Designing a minibinder for a Bacteroidota D-alanyl-D-alanine carboxypeptidase

The starting design is an 85-residue minibinder that lays its first strand alongside a strand of its target, the D-alanyl-D-alanine carboxypeptidase/D-alanyl-D-alanine-endopeptidase from Bacteroidota.

Target sequence, possibly a single domain: MSRYNLFSPQDFIFILNKMKNEFGMDRIKNILPTGNEGTLSNYYKPENGYIFAKTGTLSGVVSLSGFLYTKKNKLLIFSILVNNHNSSATAVRRAVEKFVEGLRNKY

Starting design: DDDEIDIILVQLHFDDDGDFYFEVIERTRNRIRRRIVRFNANGDAELKTIIVDADGRRRRVRIRRVPFSSIDEAFDAFLDDDDDD

Binder I8, V10 and L12 form backbone hydrogen bonds with target I77, S79 and L81. The binder's helix rests F75, F78 and L79 against target F99, itself on a helix. All structures and binding effects here are computational predictions, not measurements.

Each trial changes binder residues in the reference, the best design so far, which is replaced only when a variant improves on it.

Trial 1 is D76->Y/D81->N. On the helix, D76 forms a salt bridge with target K98, while loop residue D81 has a backbone hydrogen bond to target K106. With these changes made, the reference is predicted to remain the better binder. The variant cannot be placed reliably, though losing the charge pair is a plausible cost.

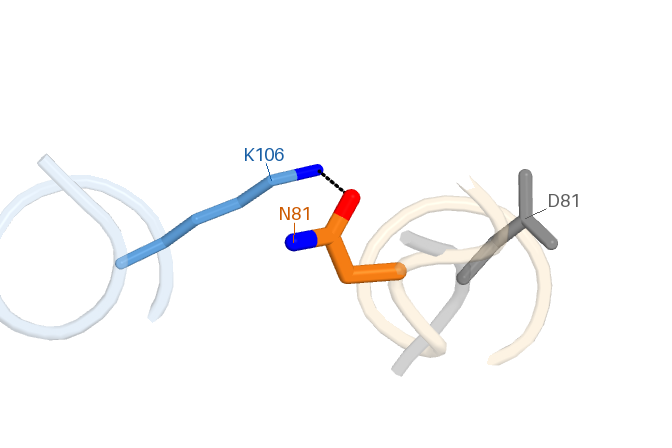
D81->N near target K106, with the old side chain gray, the new one orange and target residues blue. Throughout, dashed lines are the polar contacts of just the one model drawn; the text follows the consensus of the predictions, so the two can differ.

Trial 2 is I5->S/I8->M/R35->Q/F75->Q. Both first-strand isoleucines touch target Y107, and I8 also meets target L76. Third-strand R35 lies near the like charge of target K106, and F75 covers target A95 and F99. Incorporating the set is expected to reduce affinity. No dependable pose emerges; replacing greasy contacts with polar groups may be responsible.

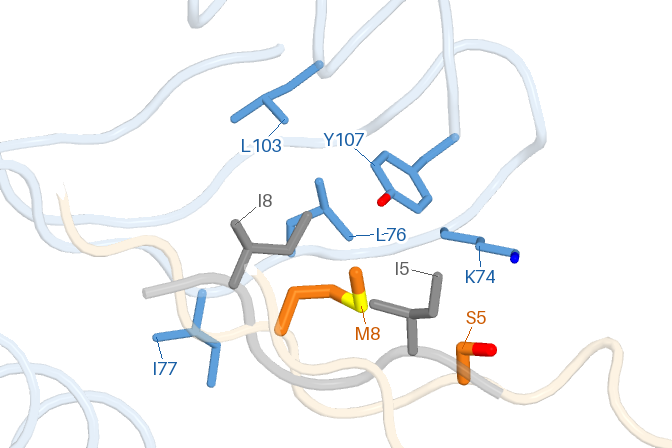
I8->M and I5->S with target K74, L76, I77, L103 and Y107.

Trial 3 is I5->V/D6->I/I8->L/Q11->R, all on the first strand. I5 and I8 lean on target Y107, D6 only grazes target I77, and Q11 touches target P9. This variant is predicted to bind far more tightly and becomes the reference. I6 nestles against target K74, L76 and Y107, L8 reaches target L103, V5 meets target I77, and R11 keeps the proline contact. Backbone pairing extends to target L75. Exchanging aspartate for a strand-favoring hydrophobic residue probably helps, although no change is tested alone.

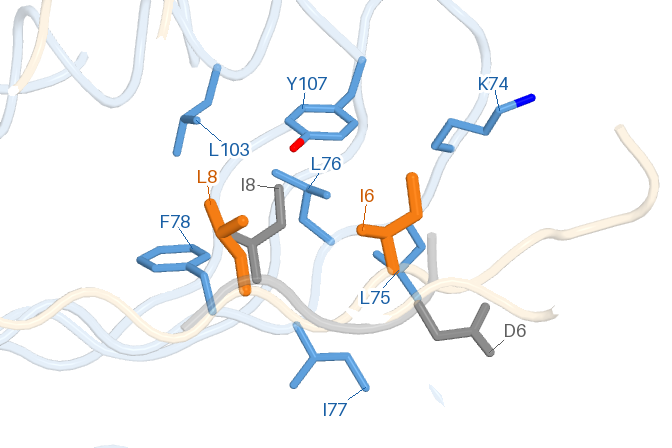
I8->L and D6->I with target K74 through F78, L103 and Y107.

Trial 4 is L8->N/R11->K. L8 touches target L103 and pairs with target I77 and S79, while R11 rests on target P9. The reference is computed to be much the better binder. N8 loses the contacts with target L103 and S79, K11 hardly engages, and pairing frays elsewhere along the strand. Asparagine likely suits these nonpolar surroundings poorly.

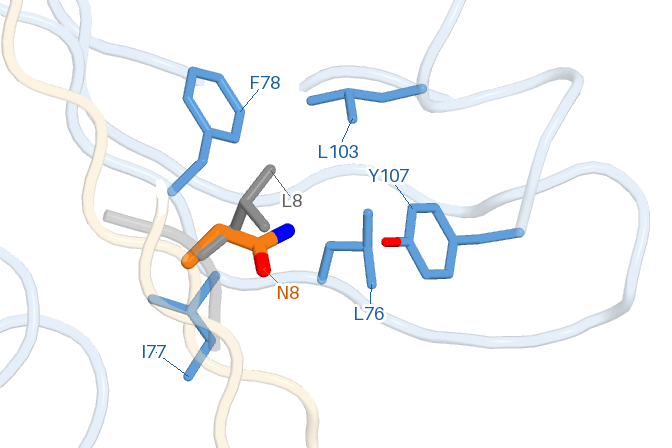
L8->N among target L76, I77, F78, L103 and Y107.

Trial 5 is E4->N/L12->M/H13->T/F75->I. Loop residue E4 pairs with target L75, strand residues L12 and H13 touch target V82 and N83 respectively, and F75 covers target A95, V96 and F99. These changes leave predicted affinity about the same and are not kept. T13 loses a hydrogen bond to target N83 and I75 trades target V96 for K98, but most contacts survive, which may explain the tie.

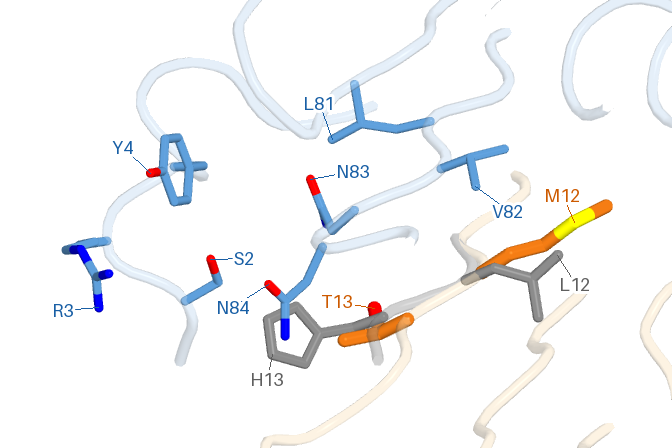
L12->M and H13->T with target S2 through Y4 and L81 through N84.

Trial 6 is L8->I/E26->R. L8 contacts target L103, and second-strand E26 hydrogen-bonds to target Y107. The variant is modelled as binding far less tightly. I8 meets target F78 and Y107 instead of L103, and R26 touches the tyrosine without bonding to it. Either the earlier branching of isoleucine or the missing bond could be the cause.

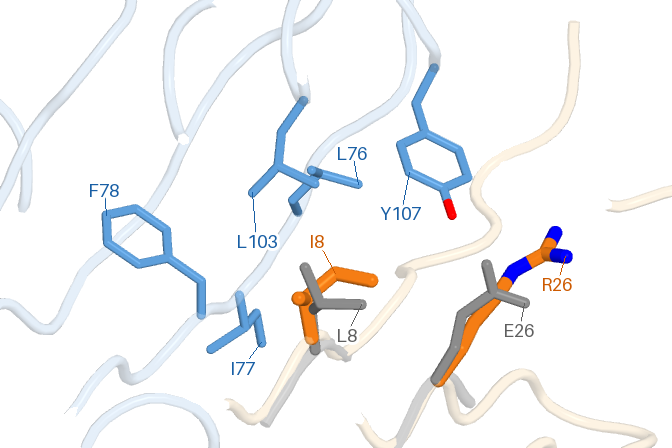
L8->I and E26->R with target L76, I77, F78, L103 and Y107.

Trial 7 is V5->I/I6->V/R11->L/E26->R. V5 touches target I77, I6 lies against target K74, L76 and Y107, R11 meets target P9, and E26 bonds to target Y107. The reference is predicted to outperform this variant by far. I5 and L11 move to target L76 and V82 respectively, V6 loses its backbone pairing, and R26 disengages. The strand appears to have slipped.

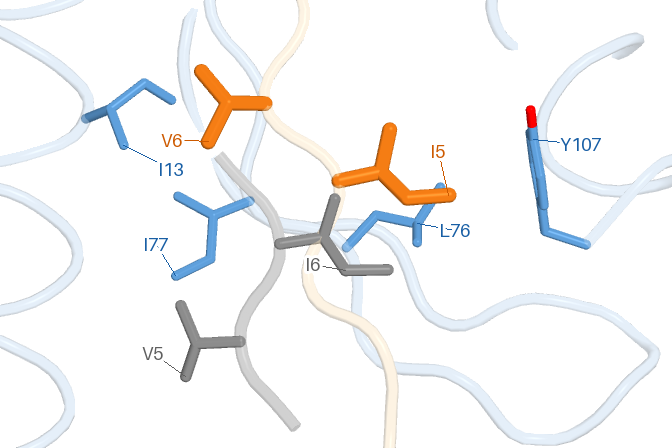
I6->V and V5->I near target I13, L76, I77 and Y107, with the old binder laid onto the new pose.

Trial 8 is E4->N/L79->H. E4 pairs with target L75, while L79 covers target F99, G102 and L103. Incorporating both is predicted to boost affinity, and they carry forward. N4 adds a hydrogen bond to target K74. H79 keeps the leucine's packing, leans on target K106 and bonds to the backbone of target F99. Either new bond, or the flat ring against the helix, may contribute.

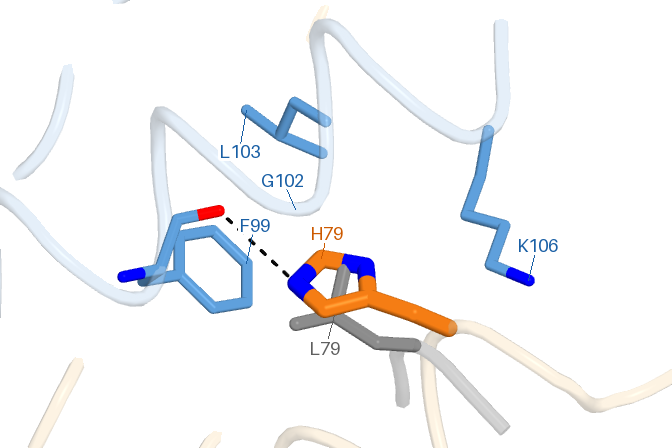
L79->H with target F99, G102, L103 and K106.

Trial 9 is L8->F/D80->K. L8 now touches target F78, L103 and Y107, and helix residue D80 forms a salt bridge with target K106. The variant is expected to bind less tightly. F8 keeps those neighbors and adds target L76, but K80 finds no lasting partner. The charge reversal is a likely cost, and the larger ring may disturb packing elsewhere.

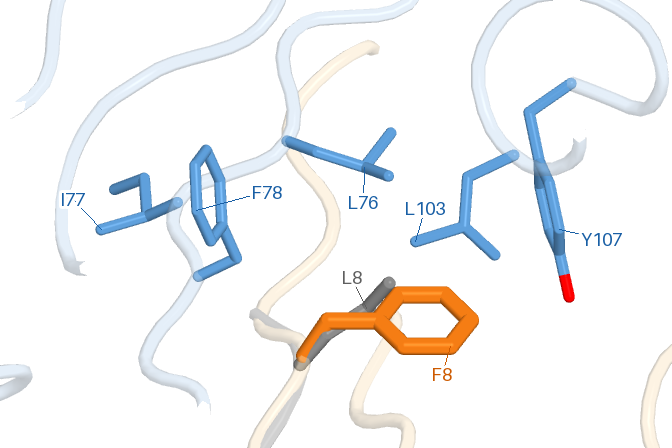
L8->F among target L76, I77, F78, L103 and Y107.

Trial 10 is I6->T/R11->F/D76->W/H79->M. I6 touches target K74, L76 and Y107, R11 meets target P9, D76 pairs with target K98, and H79 bonds to target F99. The reference stays ahead in predicted binding. F11 adds target L81 and M79 preserves the helix packing, but T6 loses target K74 and Y107, and W76 makes no stable contact. These losses plausibly outweigh the gain.

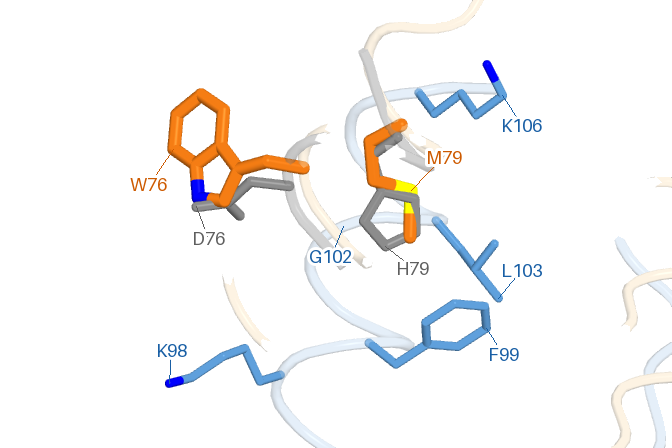
H79->M and D76->W with target K98, F99, G102, L103 and K106.

Trial 11 is V5->Q/R11->S/F14->Y/R33->F. On the first strand, V5, R11 and F14 touch target I77, P9 and V82 respectively; third-strand R33 brushes target Y107. Together the changes sharply reduce computed affinity. Q5 gains a hydrogen bond to target K20, but S11 and F33 offer little contact, and Y14 gives up target V82 and its pairing with target H85. Looser strand packing may be the reason.

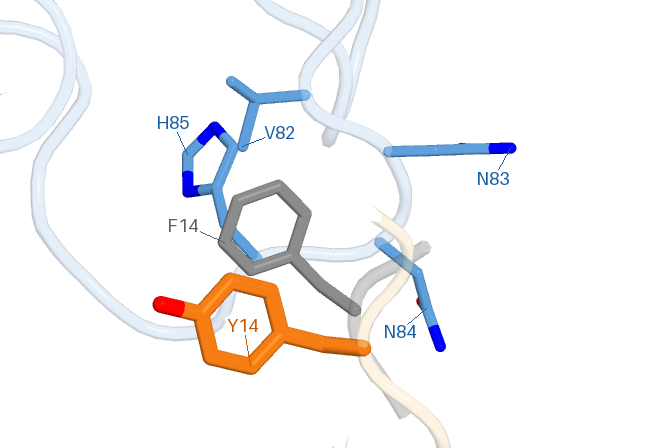
F14->Y near target V82 through H85, with the old binder laid onto the new pose.

Trial 12 is H13->I/H79->L. H13 rests on target N83, and H79 bonds to the backbone of target F99. This variant is predicted to bind less tightly. Both new residues keep the old packing partners, but that bond disappears and binder L8, L12 and F14 lose some contact. This suggests, without isolating it, that histidine serves better than leucine at position 79.

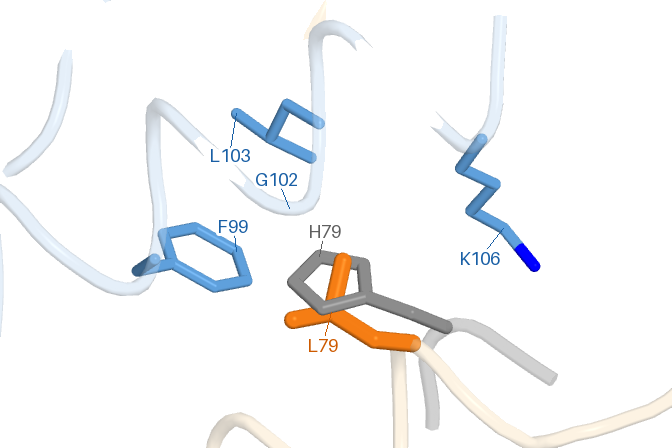
H79->L with target F99, G102, L103 and K106.

Trial 13 is E26->K/D76->Q. E26 bonds to target Y107, and D76 pairs with target K98. The reference is expected to be the better binder by a wide margin. K26 retains the tyrosine bond, while Q76 loses the salt bridge. Removing negative charge near the target's lysines may hurt, but the contacts hardly explain so large a drop.

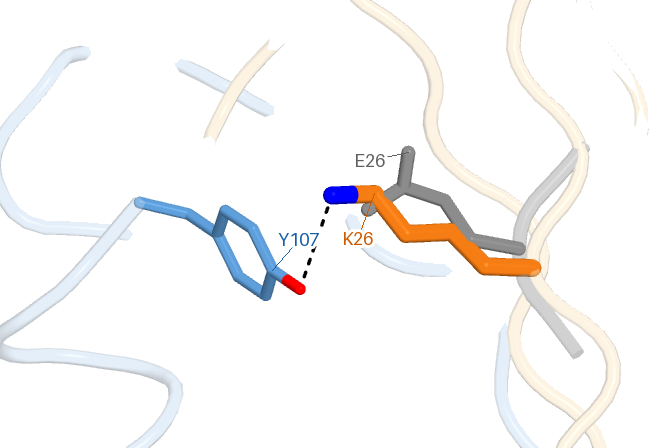
E26->K beside target Y107.

Trial 14 is D16->H/V24->M/D76->W/H79->E. Loop residue D16 skims target H85 and N86, second-strand V24 and helical H79 touch target F99, and D76 pairs with target K98. Incorporating these changes lowers modelled affinity. H16 and E79 have no settled contacts and M24 only faint ones. W76 reaches target F99, L103 and K106, apparently without making up for the histidine and salt bridge.

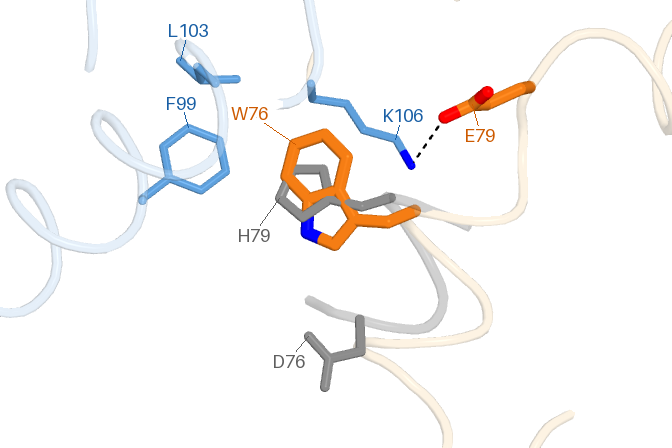
H79->E and D76->W near target F99, L103 and K106, with the old binder laid onto the new pose.

Trial 15 is V10->Y/H13->S. V10 sits in the middle of the paired strand against target I80 and F99, and H13 touches target N83. The variant is predicted to bind far less tightly. Its placement is uncertain, but tyrosine is probably too large for the space valine fills.

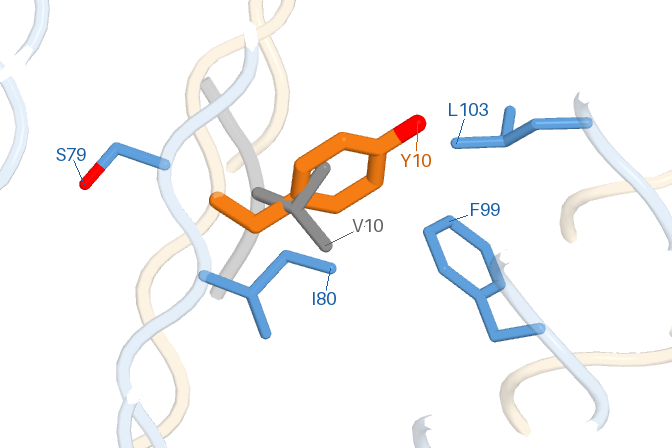
V10->Y with target S79, I80, F99 and L103.

Trial 16 is L9->Q/V10->W/H13->Q/F14->T. L9 covers target P9, Q10 and I13, V10 meets target I80 and F99, and H13 and F14 touch target N83 and V82 respectively. The reference keeps a large predicted advantage. Again there is no trustworthy pose. Crowding at position 10 would fit both this trial and the previous one, though hydrophobic side chains at 9 and 14 are also lost.

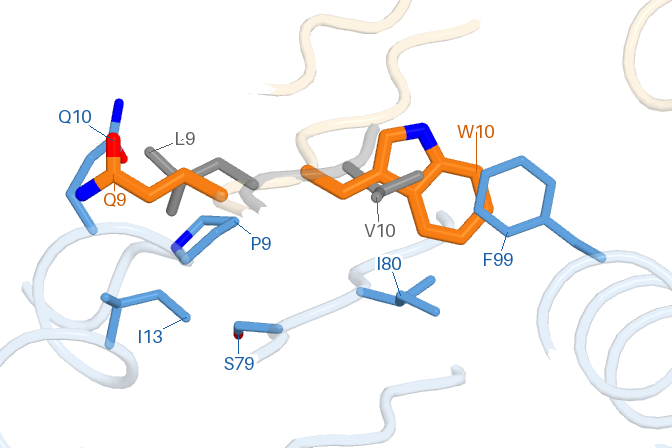
V10->W and L9->Q with target P9, Q10, I13, S79, I80 and F99.

Trial 17 is L12->I/D76->Y. L12 lies against target I80 and V82, and D76 pairs with target K98. The pair is computed to reduce affinity greatly. I12 keeps its backbone bonds but no longer reaches target I80, and Y76 has no consistent partner. Altered branching and the missing salt bridge may both matter.

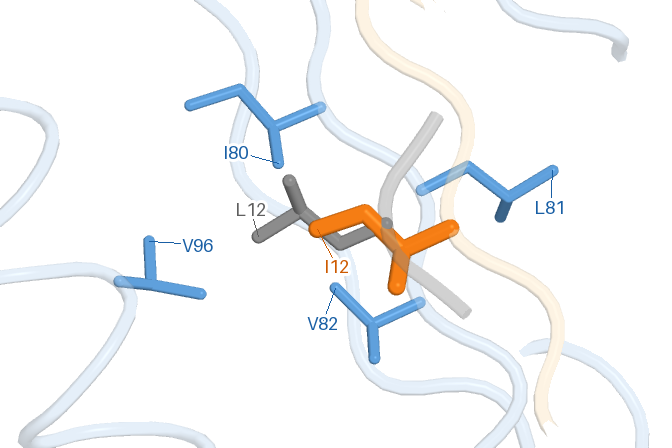
L12->I with target I80, L81, V82 and V96.

Trial 18 is N4->Q/H79->F. N4 bonds to target K74 and L75, while H79 bonds to target F99 and covers target G102, L103 and K106. This variant is predicted to bind more tightly and becomes the reference. Q4 keeps only the backbone pairing, F79 keeps the packing without the hydrogen bond, and binder F14 gains target S87, V92 and A95. The ring at 79 may therefore matter more than the bond.

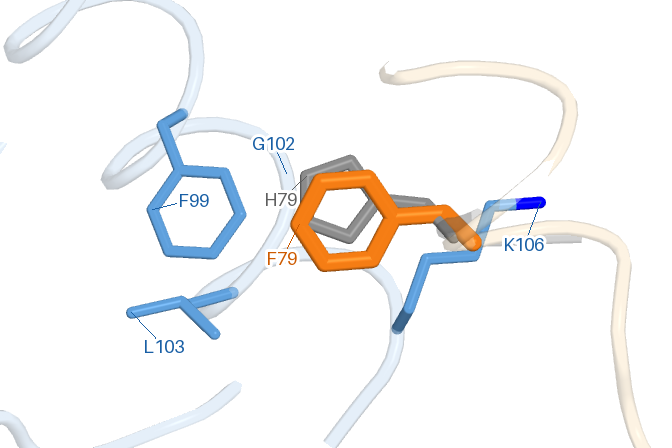
H79->F with target F99, G102, L103 and K106.

Trial 19 is Q4->R/L8->E/D15->E/F78->K. Q4 pairs with target L75, L8 sits among target L76, F78, L103 and Y107, first-strand D15 grazes target H85, and binder F78 touches target F99. The reference is predicted to remain far the better binder. The variant has no reliable pose; putting charges into hydrophobic sites is the likely problem.

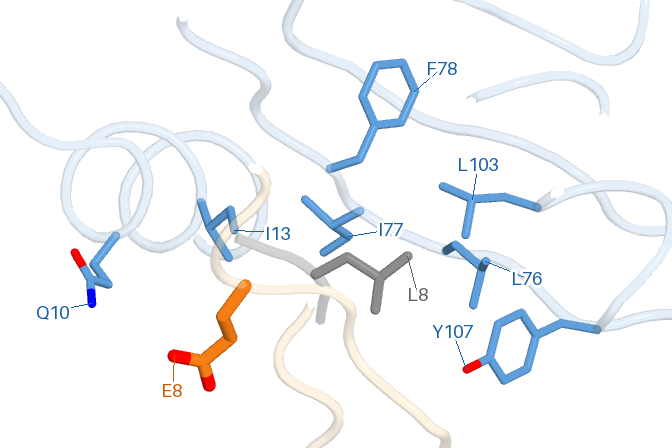
L8->E with target Q10, I13, L76, I77, F78, L103 and Y107.

The best design overall comes from trial 18. It carries E4->Q/I5->V/D6->I/I8->L/Q11->R/L79->F, has a confidently modelled interface, and is predicted to bind far better than the start.

Final design: DDDQVIILLVRLHFDDDGDFYFEVIERTRNRIRRRIVRFNANGDAELKTIIVDADGRRRRVRIRRVPFSSIDEAFDAFFDDDDDD

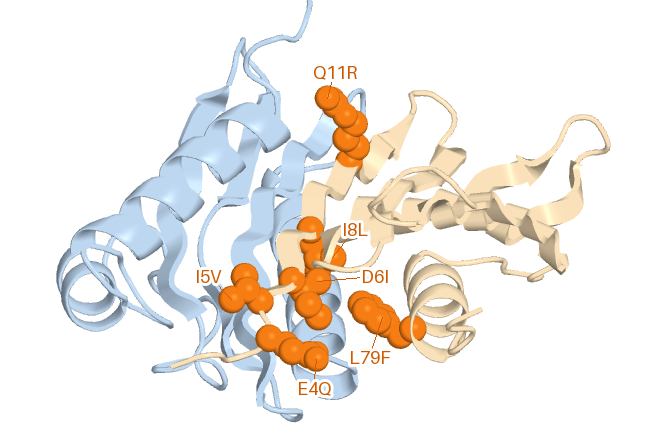
The final complex, with the target pale blue, the binder pale orange and side chains that differ from the start as orange spheres.

The predictions favor a binder whose residues 4 to 14 pair along target L75 to H85, backed by hydrophobic side chains of suitable shape. Because changes always come in groups, individual preferences are inferences. On the binder strand, they point to isoleucine at 6, leucine at 8 reaching target L103, a small valine at 10, leucine or perhaps methionine at 12, and phenylalanine at 14. Binder I7 and L9 cover target I13 from the strand's other face.

On the binder helix, the predictions favor a ring at 79, with hydrophobic residues at 75 and 78 also surrounding target F99. Acidic residues seem to suit the rim, where binder E26 bonds to target Y107 and binder D80 pairs with target K106. Every variant replacing binder D76 fares worse, although its salt bridge is not among the final design's main contacts. The things to avoid are polar or charged residues at 8, large rings at 10, charges at 78 or 79, and removal of the acids around the rim.